# Minibinder variants against a Pseudomonadota transcriptional regulator-like domain-containing protein

Target sequence: MAYDTLTRDQWAWEFLRRNPEYQRDYRRFMEIWRALEAAYGAPPQRDFLRWKQDPRAYGPLPGDTGLDAPAGELCVVDDDRVLLECWMGAKWGFHKFPLDPARAAPDPDELSWRPSAPPEPRPVDDPLRMDFSFDLALPLPPQLETAKFRLVSRATELRRTGVAAPLTVANQRAHWNVLLRVLDAAAASEALSETDTVLLDEARAMTRRGYLDILRLA

Starting binder sequence: MSARERERRIYAHLFKIMRRLREQGRGRLLTNAVIERVAQELLEKFPDEPIETIREVLEEYFMGRR

The target was a transcriptional regulator-like domain-containing protein from Pseudomonadota, or possibly one domain of it. Binder helix 1 lay across target Met30, Trp33 and Phe97 and reached the acidic Asp109 and Glu110. Helix 2 also met target Asp109, while helix 3 rested against target Pro43, Pro44 and Phe48.

All structures and binding outcomes here were computed, not measured. Each variant was compared with its parent sequence, the best design up to that point.

## Helix 1 along the target's 95–111 stretch

The first variant changed binder arginine 8 to lysine and phenylalanine 15 to tyrosine. Arg8 had touched target Phe97 and Leu99 and hydrogen-bonded to the Glu110 backbone, while Phe15 lay against target His95 and Lys96. The pair was predicted to impair binding. No reliable bound arrangement emerged, and neither mutation could be blamed alone.

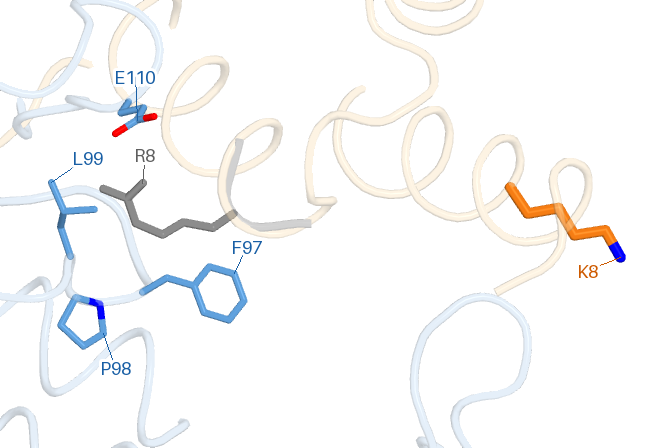
Arginine 8 to lysine, overlaid on the parent's pose near target Phe97, Leu99 and Glu110, with the old side chain gray, the new one orange and target residues blue. These views use one predicted model apiece and draw its polar contacts as dashes; a bond that most other predictions lack is treated as absent in the text.

Changing lysine 16 to valine replaced a binder residue that touched target Asp109 and hydrogen-bonded to the backbone of Pro108 and Leu111. Predicted affinity was lower, and the binder's placement was uncertain. A short, nonpolar side chain cannot donate those hydrogen bonds, which probably mattered.

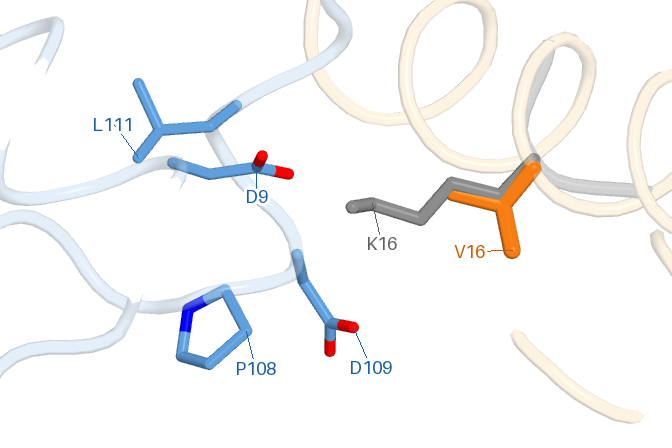
Lysine 16 to valine, overlaid on the parent's pose near target Pro108, Asp109 and Leu111.

Mutating tyrosine 11 to phenylalanine removed the hydroxyl from a binder ring lying against target Lys96 and Phe97. This was predicted to be harmless, but was not adopted. The binder shifted, Phe11 made no lasting contact, and binder Glu60 left target Phe48. The contacts did not explain why this was tolerated.

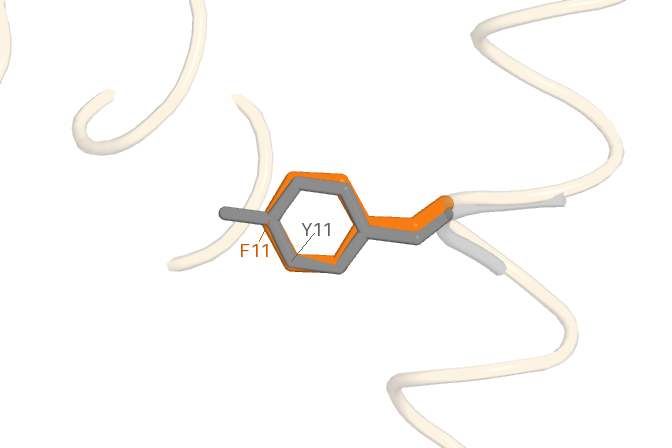
Tyrosine 11 to phenylalanine, with the old binder overlaid on the new pose.

Another variant combined alanine 3 to tyrosine with arginine 8 to isoleucine. Binder Ala3 had only grazed target Ala42, whereas Arg8 engaged target Phe97, Leu99 and Glu110. The combination was predicted to be harmful and gave no dependable pose. Losing arginine's hydrogen bond or crowding position 3 could each have contributed.

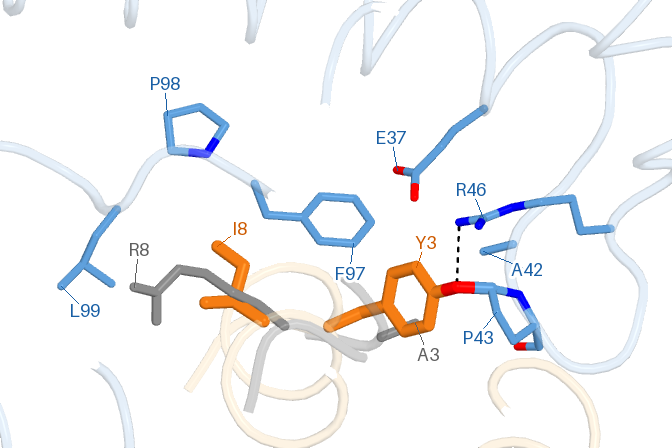
Arginine 8 to isoleucine and alanine 3 to tyrosine, with target Ala42, Phe97 and Leu99.

Arginine 8 to histidine was paired with phenylalanine 15 to glutamate, altering the binder residues beside target Phe97, Leu99 and Glu110 and beside His95 and Lys96, respectively. Predicted affinity was lower, so the starting design remained the parent. The complex could not be modelled with confidence. Histidine may have lacked arginine's reach, but the loss of the ring at 15 was also a plausible cause.

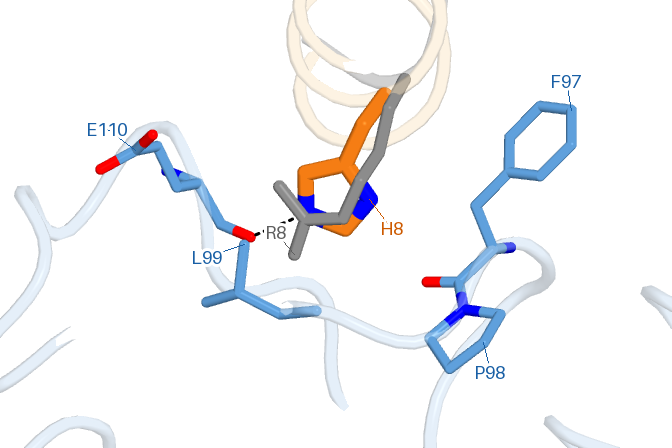
Arginine 8 to histidine, with target Phe97, Leu99 and Glu110.

## Around target Trp33, Arg46 and Phe97

Binder Arg4 lay against target Met30 and Trp33. Mutating arginine 4 to histidine was predicted to improve binding greatly, and this variant became the parent sequence. His4 kept both neighbours, added target Phe29 and Phe97, and hydrogen-bonded to Trp33. Binder Ala12 also came against target Glu110. A compact ring probably suited this largely aromatic pocket better than a long, charged chain.

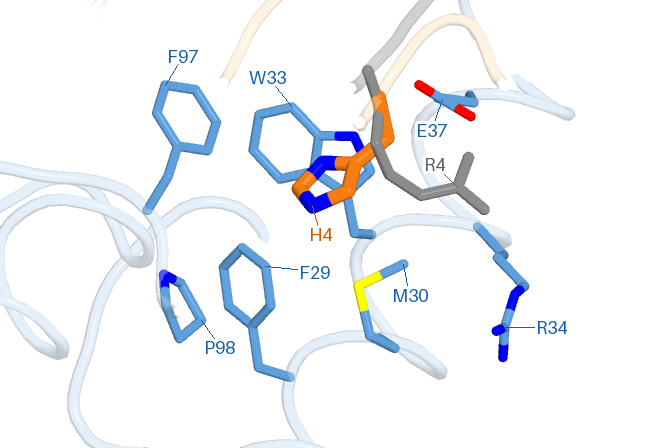
Arginine 4 to histidine, with target Phe29, Met30, Trp33 and Phe97.

The next variant carried glutamate 7 to isoleucine and glutamate 52 to leucine. Binder Glu7 had touched target Pro43 and Phe97 and formed a salt bridge with Arg46, while binder Glu52 touched target Pro44. The mutations were predicted to impair binding. Ile7 kept the packing without the bridge, and Leu52 found no stable partner. Binder His4 lost its hydrogen bond, and binder Thr53 and Glu56 left target Pro43. Either mutation might have been responsible.

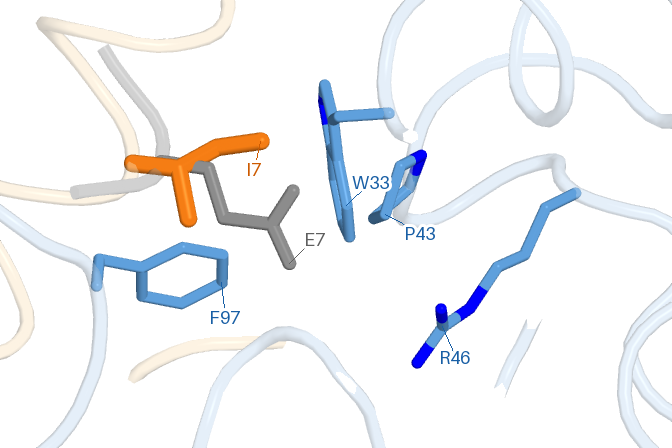
Glutamate 7 to isoleucine, with target Pro43, Arg46 and Phe97.

Glutamate 5 to valine came together with arginine 65 to tryptophan. Binder Glu5 had formed a salt bridge with target Arg103 while sitting near the like-charged Glu110, and Arg65, in the binder's tail, had no consistent contact. Predicted affinity was much lower. With no trustworthy pose, the cost of removing the bridge could not be separated from that of adding a bulky ring.

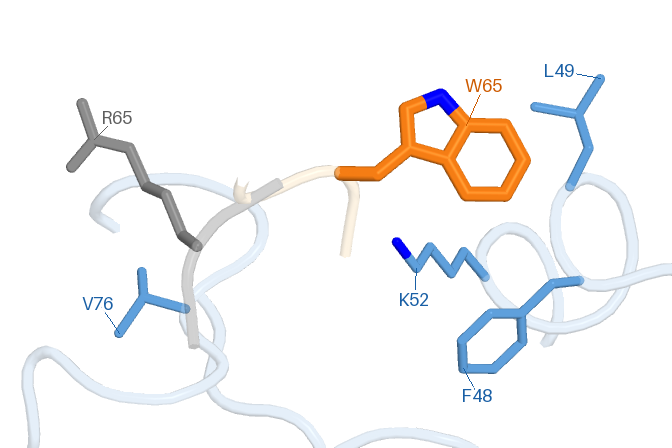
Arginine 65 to tryptophan, overlaid on the parent's pose near target Phe48, Leu49, Lys52 and Val76.

In this parent, binder Tyr11 touched target Lys96 and Phe97 and hydrogen-bonded to Lys96. Changing tyrosine 11 to glutamate was predicted to be very harmful and left the binding mode unresolved. Since phenylalanine had been tolerated earlier, the likely problem was the missing ring or the added charge, more than the missing hydroxyl.

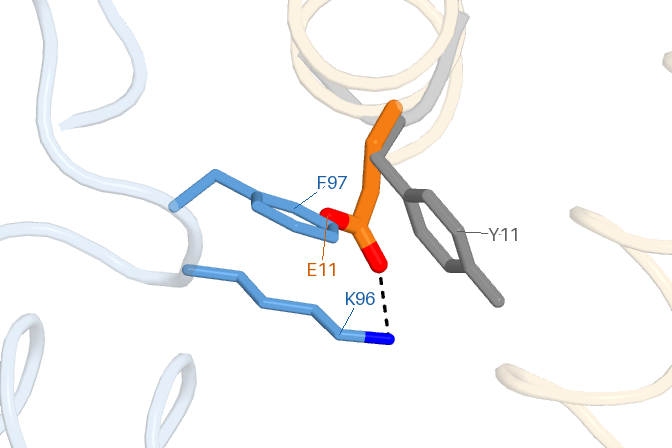
Tyrosine 11 to glutamate, with target Lys96 and Phe97.

Glutamate 7 to valine, made alone, altered the binder residue beside target Pro43, Arg46 and Phe97. Predicted affinity was lower. Val7 still touched Pro43 and Phe97 but could not pair with Arg46, suggesting that packing alone was insufficient. Binder Glu60 took up Arg46 and binder Phe15 reached target Glu73, but the binder's His4 hydrogen bond and Glu5 salt bridge disappeared.

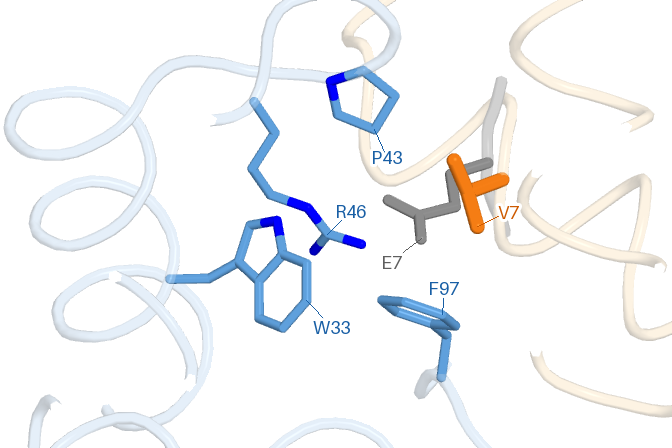
Glutamate 7 to valine, with target Pro43, Arg46 and Phe97.

## Helix 1 near target His95 and Asp9

Binder Arg19 hydrogen-bonded to the backbone of target Trp113. Mutating arginine 19 to aspartate was predicted to be helpful, and it joined His4 in the parent sequence. Asp19 instead lay against target His95 and hydrogen-bonded to it. The short carboxylate may have gained more from this histidine than the flexible arginine had from the backbone.

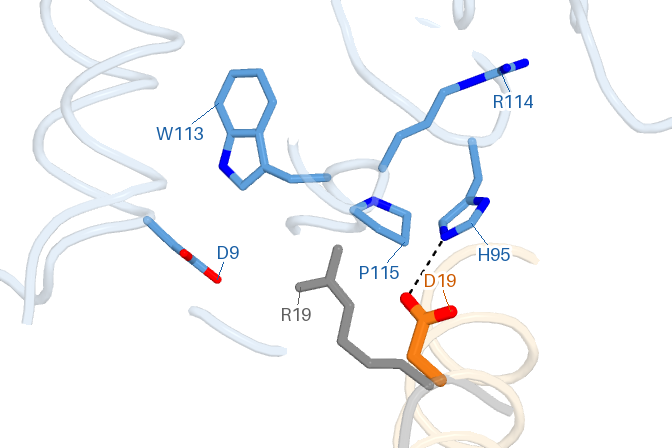
Arginine 19 to aspartate, with target His95 and Trp113.

Lysine 16 to arginine changed a binder residue that now formed a salt bridge with target Asp9, besides its contacts with Pro108, Asp109 and Leu111. Predicted affinity was about the same, and the parent kept lysine. Arg16 reproduced all these interactions, although binder Glu60 lost a salt bridge to target Lys52. Taken with the valine result, this suggested a preference for a long, positive hydrogen-bond donor.

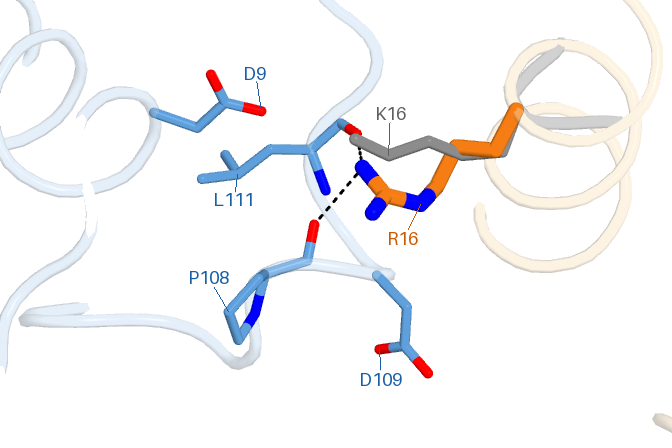
Lysine 16 to arginine, with target Asp9, Pro108, Asp109 and Leu111.

## The target's Pro43 loop and the Asp109 edge

Binder Glu7 still paired with target Arg46 and touched Pro43 and Phe97, close to the negative charge of target Glu37. Changing glutamate 7 to glutamine was predicted to impair binding severely. Gln7 hydrogen-bonded to Arg46 and kept Phe97 but lost Pro43, while binder Glu60 parted from target Phe48 and Lys52. Relieving the repulsion from Glu37 apparently did not offset the lost salt bridge and packing.

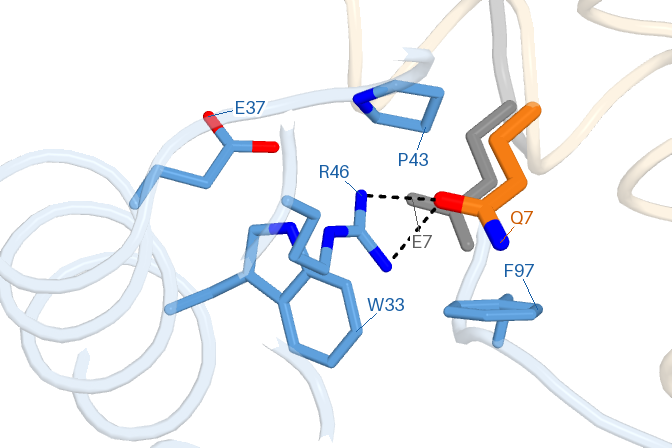
Glutamate 7 to glutamine, with target Glu37, Pro43, Arg46 and Phe97.

Glutamate 7 to aspartate shortened the same side chain, with the same neighbours, by one methylene group. Predicted affinity was much lower. Asp7 retained the bridge to target Arg46 and stayed near Glu37, but no longer touched Pro43 or Phe97, and binder Glu60 left target Phe48. Across the substitutions at position 7, only glutamate seemed to supply both the charge and the reach to pack.

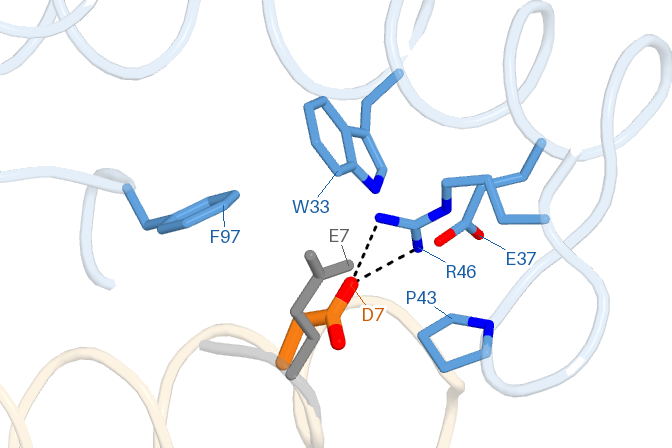
Glutamate 7 to aspartate, with target Glu37, Pro43, Arg46 and Phe97.

Histidine 4 to phenylalanine was combined with glutamate 56 to tryptophan. Binder His4 had occupied the aromatic pocket, hydrogen-bonded to target Trp33, while binder Glu56 touched target Pro43, Pro44 and Phe48. The pair was predicted to improve binding, and both mutations entered the parent sequence.

Phe4 kept the pocket contacts without the hydrogen bond, and Trp56 added target Arg46 to its predecessor's neighbours. Binder Glu5 and Glu60 lost their salt bridges, and Lys16 its hydrogen bond to target Pro108. Better nonpolar packing probably outweighed these losses, though neither mutation could be credited alone.

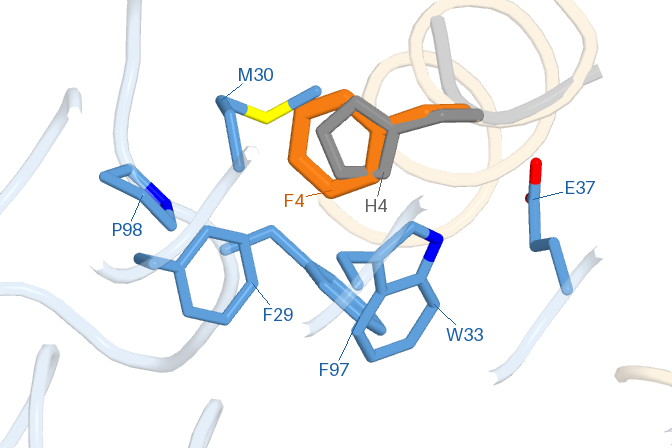
Histidine 4 to phenylalanine, with target Phe29, Met30, Trp33 and Phe97.

On binder helix 2, lysine 45 to arginine replaced a salt-bridge partner of target Asp109. The mutation was predicted to be harmless but brought no gain, so lysine stayed. Arg45 only brushed Asp109, suggesting that this bridge contributed little.

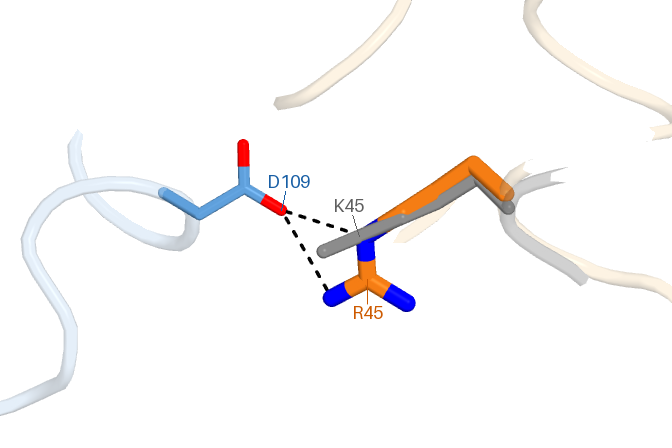
Lysine 45 to arginine, with target Asp109.

## The whole interface

The best design carried Phe4, Asp19 and Trp56, and its predicted affinity was much higher than that of the starting binder. Its interface was modelled with confidence.

Best binder sequence: MSAFERERRIYAHLFKIMDRLREQGRGRLLTNAVIERVAQELLEKFPDEPIETIRWVLEEYFMGRR

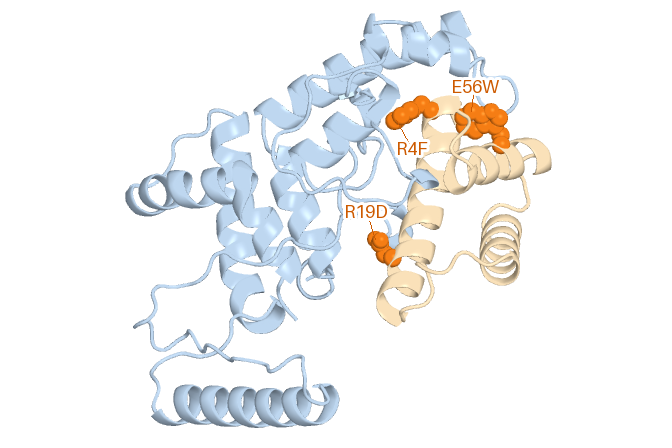
The final complex, with the target pale blue, the binder pale orange and side chains that differ from the start as orange spheres.

The predictions favored an interface carried mainly by binder helix 1. It called for a ring at position 4, among target Phe29, Met30, Trp33 and Phe97, and for glutamate at 7 to pair with target Arg46 while touching Pro43 and Phe97. Also favored were an aromatic residue at 11, lysine or arginine at 16 for the target backbone near Leu111, and aspartate at 19 facing target His95. Binder Arg8, Phe15 and, on helix 3, Trp56 had support only from paired mutations.

The changes to avoid, by these predictions, were shortening or neutralizing binder Glu7, placing an acid at 11, and putting a short nonpolar residue at 16.